User: The target is the uncharacterized protein sll1735 from Synechocystis sp.

Target sequence: MPNIVEIAVSDERFSTLVTAVTAANLVDVLQSPGPFTVFAPTDTAFAKLPPGTITTLVQNIPQLARILTYHVVAGKFTQADLCRLSTVDSVEGSPIAIDCTEGFEVKNATVIIPDIEADNGIIHVIDNVILMG

Starting minibinder: EEYYIEVEVEAEPLSSPNVLIELSSDADGNNLFIWVSYRDSKGRFVYLAMVHLEVPDPSEMEEELLSVEEISEGRYRITIRVFRKR

Predicted structure:
């Protein structure tokens, strides 16, 4: 079973995410045993950010790392697990709001593909980048 | 210390109550990020702009939305004051 990084690298929908994780030096962390739950934005989700955002963030690695680690939760949380919660704490430290009343939403994003199993956790694919604050 | 930020954006009809301004910063740097978004009719966040400033002690900065002005059909000027707490 591939780990979270291997799944993301092998899927063309996550090319921006992989570039960002690599620039922030988070590859080794996300390959560790965890387990981790990752809310993974697609390239389409990243394209919804204002023009120039990714270019600016790769020049400001501490902020990029905060945003990326906001998408990571320590532990293995399925959709069923998350939908019993109102919030879950990110690795960054800020809470992520969970809303399952009409589907499966995390903060300002909809989970479009939940419960992708990896060797070291779970990936939930999201349609927007989420920001702490 | 204060900064006046103007951004011009294309958007669905905006009004001041639906425009959101969020500040973020590095814990140990001089980088302030000003995020401008809008909550659409379905309640989803729509990102409009991000402005990056280098300022000392960016965690001490506050924001005030001054205006949202339609400058032509579907185009808006959003004016934001960013200032140090006092």
């Amino acid at each position: 079973m591939p780990n979270i990084v291997e799944i993301a690298v092998s899927d063309e929908r996550f090319s921006t995410l992989v570039t960002a994780v690599t620039a922030a030096n988070l590859v080794d962390v996300l390959q560790s045993p965890g387990p981790f739950t990752v809310f993974a934005p697609t390239d389409t989700a990243f394209a919804k950010l204002p023009p120039g955002t990714i270019t600016t963030l790769v020049q400001n690695i501490p902020q990029l790392a905060r945003i990326l680690t906001y998408h990571v939760v320590a532990g293995k949380f399925t959709q069923a697990d998350l939908c019993r919660l109102s919030t879950v704490d990110s690795v960054e430290g800020s809470p992520i709001a969970i809303d399952c009343t009409e589907g499966f939403e995390v903060k300002n994003a909809t989970v479009i593909i939940p419960d992708i199993e990896a060797d070291n956790g779970i990936i939930h694919v999201i349609d927007n980048v989420i920001l702490m604050g | 210390e204060e900064y006046y930020i103007e951004v011009e954006v294309e958007a669905e009809p905006l009004s001041s109550p639906n425009v959101l301004i969020e500040l973020s910063s590095d814990a140990d740097g001089n980088n302030l990020f000003i995020w401008v978004s809008y909550r659409d009719s379905k309640g989803r966040f729509v990102y409009l702009a991000m402005v990056h400033l280098e300022v000392p002690d960016p965690s001490e900065m506050e924001e005030e939305l001054l205006s949202v002005e339609e400058i032509s059909e579907g185009r808006y000027r959003i004016t934001i004051r960013v200032f140090r707490k006092r």

Reply: All structures and binding outcomes here are computed predictions, not measurements.

User: The binder's F33 rests against target N60 and Q63, and its M50 against target P50, T53 and T56. What does F33S+M50R do?

Reply: Predicted affinity decreases sharply, and no reliable pose emerges. Losing nonpolar packing at either position may be responsible. The starting design remains the baseline.

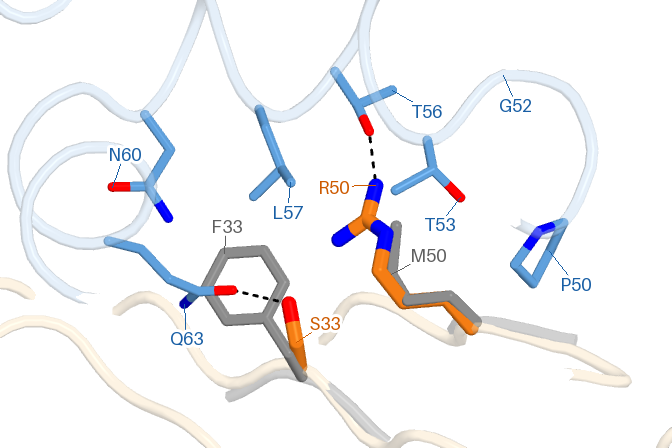
F33S+M50R, with old side chains gray, new ones orange, and target residues, including T53, T56, N60 and Q63, blue. Only one of the repeated predictions is pictured each time, with dashes for its possible hydrogen bonds; a bond that most other predictions lack is treated as absent in the text.

User: And S25V+E60R? The S25 backbone hydrogen-bonds to target R66, while loop residue E60 has no lasting contact.

Reply: It is predicted to be neutral, so the baseline stands. V25 keeps the bond, presumably because it needs only the backbone. Binder R44 gains contacts with target T110 and D127, without evident benefit.

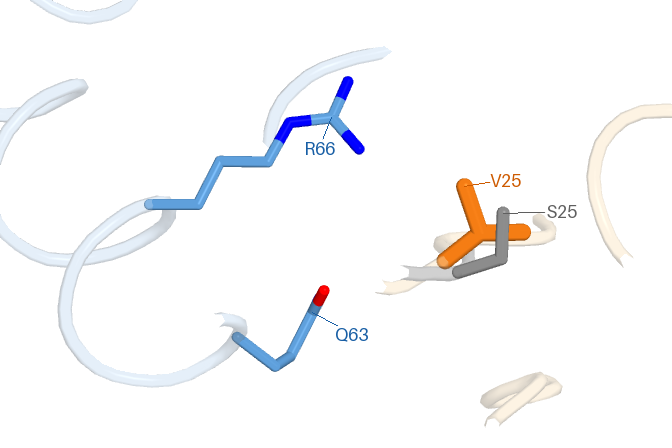
S25V beside target Q63 and R66.

User: What about F45S+M50Y? F45 lies against target N108 and bonds through its backbone to N128; M50 covers the target's P50, T53 and T56.

Reply: Predicted affinity decreases, and the variant is dropped. Its pose is too uncertain for contacts to explain why.

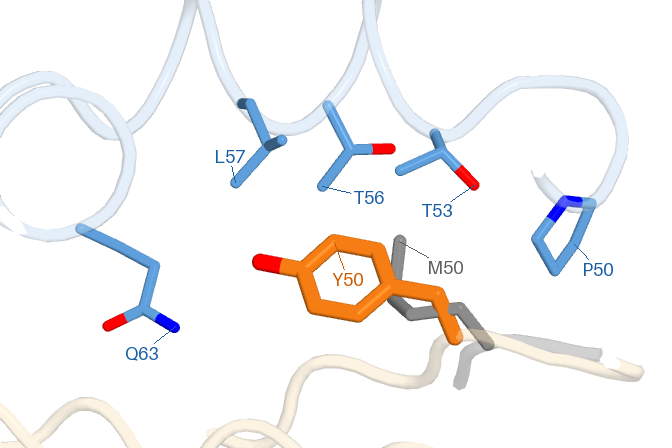
M50Y near target P50, T53 and T56.

User: D28N+S59E changes two residues without stable target contacts. Does it matter?

Reply: Predicted affinity is about unchanged, and the baseline stays. E59 forms a salt bridge with target R66, but lost hydrogen bonds to target N60 and N128 may offset it.

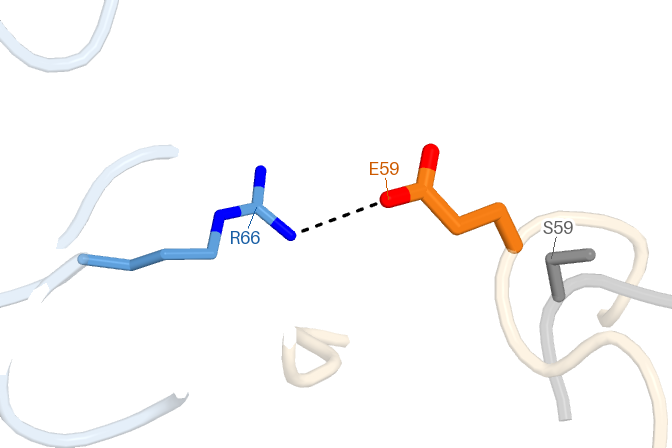
S59E beside target R66.

User: How does F45L+L48V fare? F45 contacts target N108 and N128, and L48 grazes target P50.

Reply: Predicted affinity increases, making this the baseline. L45 still meets target N108 but loses the N128 bond, and V48 remains peripheral. Binder R44 now bonds to the target's N108 backbone and pairs with D127. A smaller neighbor may help that arginine settle, though neither mutation is tested alone.

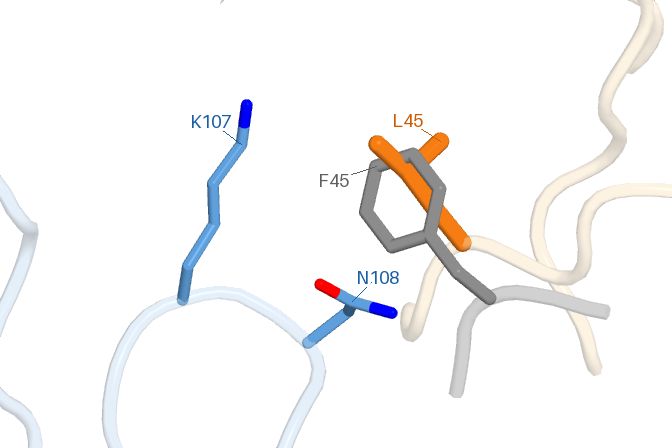
F45L near target K107 and N108.

User: Next is G29D+H52E. Loop residue G29 has no regular partner, and H52 leans on target T56.

Reply: This is predicted to be strongly deleterious and is discarded. E52 still meets target T56 and bonds to N60, which D29 brushes, while binder N31 loses its bond there. These contacts do not explain so large a decline.

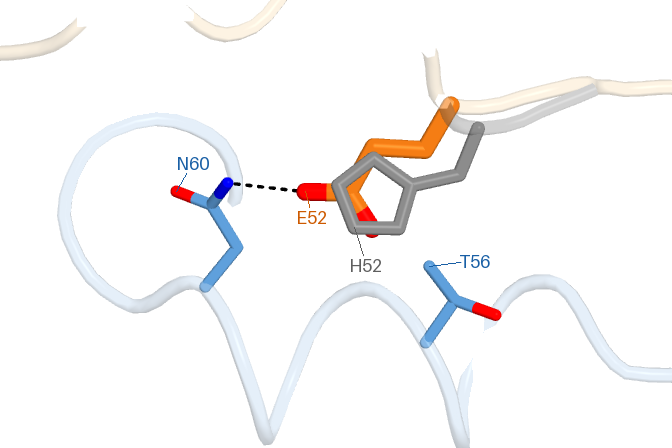
H52E with target T56 and N60.

User: What of D26Q+Y47P? D26 skims target P62 and Q63, while Y47 sits against target P50 and L131.

Reply: The pair is predicted to be beneficial and becomes the baseline. Q26 hydrogen-bonds to target Q63 and the M132 backbone, while P47 keeps only target P50. Binder S24, S25 and N31 lose their hydrogen bonds. Glutamine's longer reach may compensate, but its effect cannot be separated from proline's.

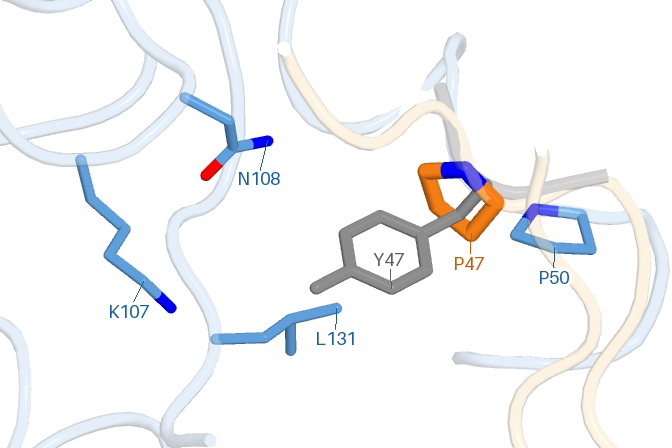
Y47P among target P50, N108 and L131.

User: Q26N+F33Q alters that glutamine, bonded to target Q63 and M132, and the ring against target N60 and Q63. What happens?

Reply: Predicted affinity decreases steeply, with no dependable pose, so the baseline holds. A shorter amide may not reach its partners, and position 33 again becomes polar. Either could be costly.

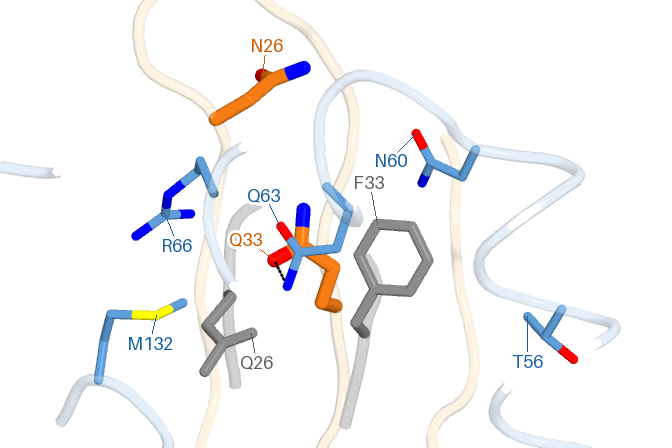
Q26N+F33Q near target N60, Q63 and M132.

User: And D28N+L45Q? D28 only brushes target P62 and Q63, as L45 now does target N108.

Reply: Predicted affinity increases, and both mutations enter the baseline. N28 nestles against target P62 and Q63, hydrogen-bonding to both, while the Q45 backbone bonds to target N108. These bonds plausibly help, although D28N was earlier part of a neutral pair, so any contribution may depend on its surroundings.

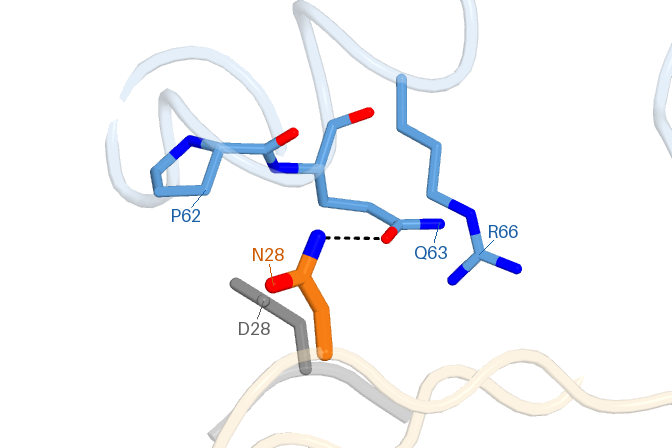
D28N beside target P62, Q63 and R66.

User: What does N31E+R44H do? N31 grazes target N60. R44 hydrogen-bonds to target N108 and T110 and forms a salt bridge with D127.

Reply: It is predicted to be deleterious and is not kept. E31 stays marginal. H44 holds target N108 and gains E105, but loses T110 and D127. Shorter and mostly uncharged, histidine probably replaces arginine poorly opposite an aspartate.

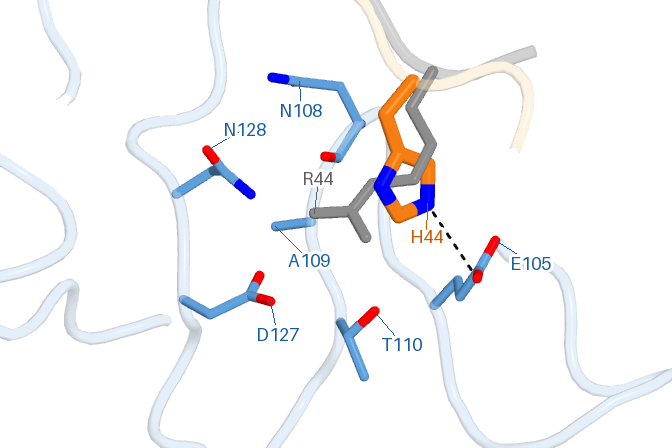
R44H with target E105, N108, T110 and D127.

User: Consider W35K+Q45L. W35 lies on target T53 and L131, and the Q45 backbone bonds to target N108.

Reply: Predicted affinity decreases greatly, leaving the baseline in place. The pose is unreliable. Since earlier baselines carry L45, the likelier cause is putting charged lysine where a broad ring covers the target's leucine.

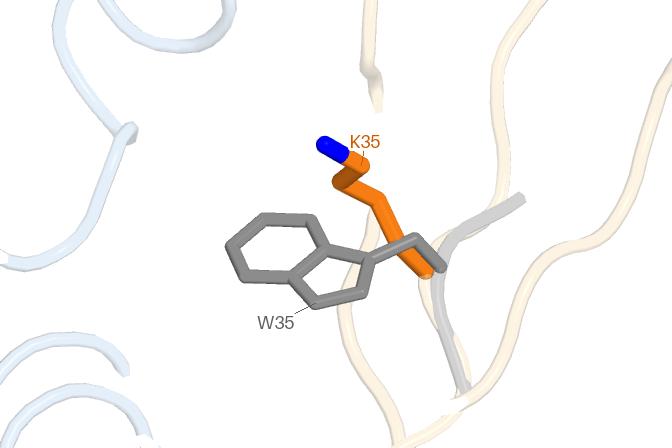
W35K, with the old binder overlaid on the new pose and no target residue near enough to draw.

User: How about R44S+A49W? R44 engages target N108, T110 and D127, while A49 scarcely reaches target P50.

Reply: The variant is predicted to be highly deleterious and is set aside. The binder docks differently, with S44 skimming target P51, G52 and T56, and W49 against target M132 and G133. Lost arginine bonds, added bulk or both could drive the shift.

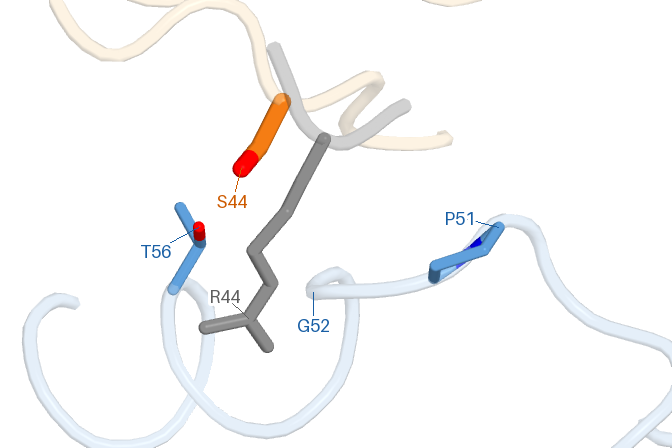
R44S near target P51, G52 and T56, with the old binder overlaid on the new pose.

User: And N28H+H52T? N28 bonds to target P62 and Q63, and H52 rests on target T56.

Reply: Predicted affinity decreases markedly, so neither is adopted. H28 touches target P62 and R66 without hydrogen bonds, and T52 hardly reaches target T56. Lost bonds and thinner packing may both contribute.

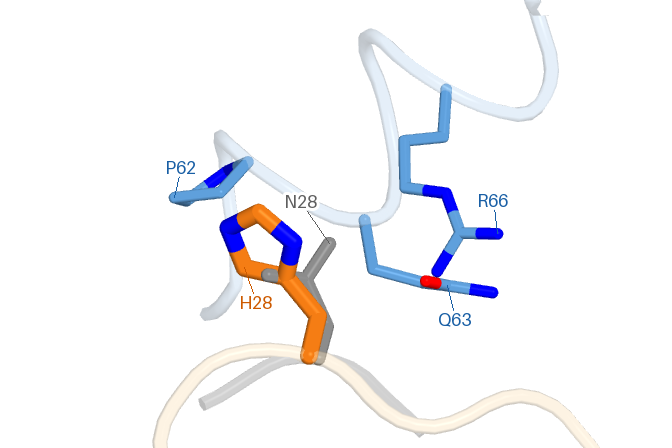
N28H beside target P62, Q63 and R66.

User: What about N28E+P47Y? N28 has those same bonds, and P47 contacts target P50.

Reply: This is predicted to be neutral, and the baseline is retained. E28 lies against target P62 and Q63 and forms a salt bridge with R66, while Y47 regains target L131. Those gains may balance the lost hydrogen bonds.

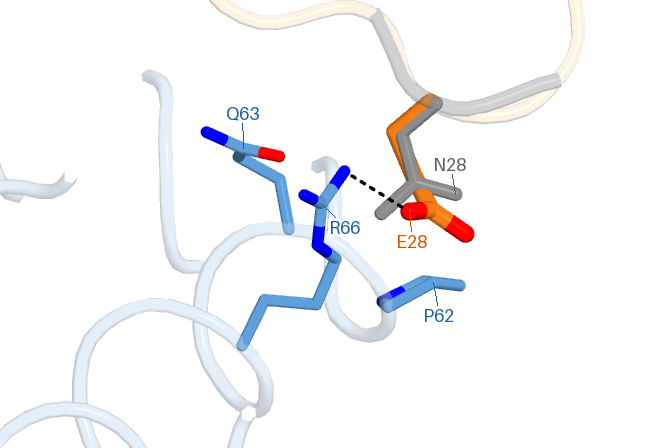
N28E with target P62, Q63 and R66.

User: What follows from A27E+N31L? The A27 backbone bonds to target R66, and N31 lightly touches target N60.

Reply: Predicted affinity decreases sharply, and the variant is rejected. Without a trustworthy pose, the cause is unclear.

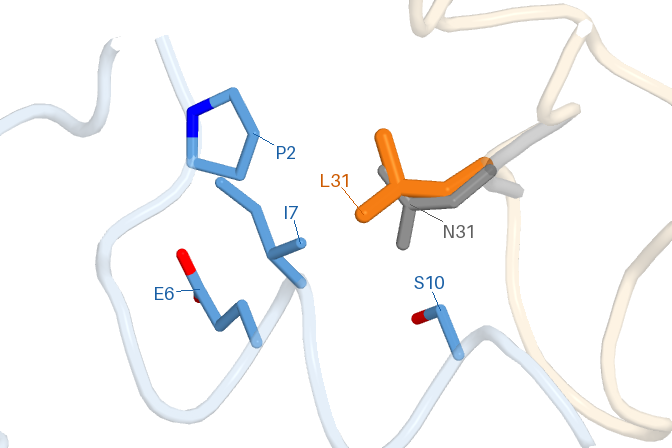
N31L near target P2, E6, I7 and S10, with the old binder overlaid on the new pose.

User: Which design is best overall?

Reply: The baseline carrying D26Q+D28N+F45Q+Y47P+L48V, whose predicted affinity is far above that of the start.

Final sequence: EEYYIEVEVEAEPLSSPNVLIELSSQANGNNLFIWVSYRDSKGRQVPVAMVHLEVPDPSEMEEELLSVEEISEGRYRITIRVFRKR

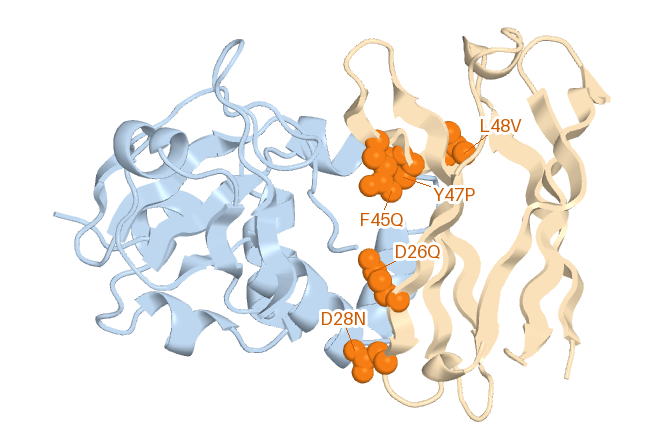
The final complex, with the target pale blue, the binder pale orange and mutated side chains as orange spheres.

User: What does this target want from a binder?

Reply: The predictions favor large side chains along the binder's strands: F33 against target N60 and Q63, W35 against target T53 and L131, and M50 and H52 over target T56. They also favor specific polar partners, with Q26 reaching target Q63 and M132, N28 meeting target P62 and Q63, and a long, positive R44 engaging target N108, T110 and D127.

Binder positions 27 and 45 bond through their backbones to target R66 and N108. Position 47 covers target P50 with either proline or tyrosine, and alongside tyrosine, glutamate is tolerated at 28.

The predictions disfavor variants that make 33 or 35 polar, replace R44, M50 or H52, or combine A27E+N31L. Because mutations come in pairs, each single-position preference remains an inference.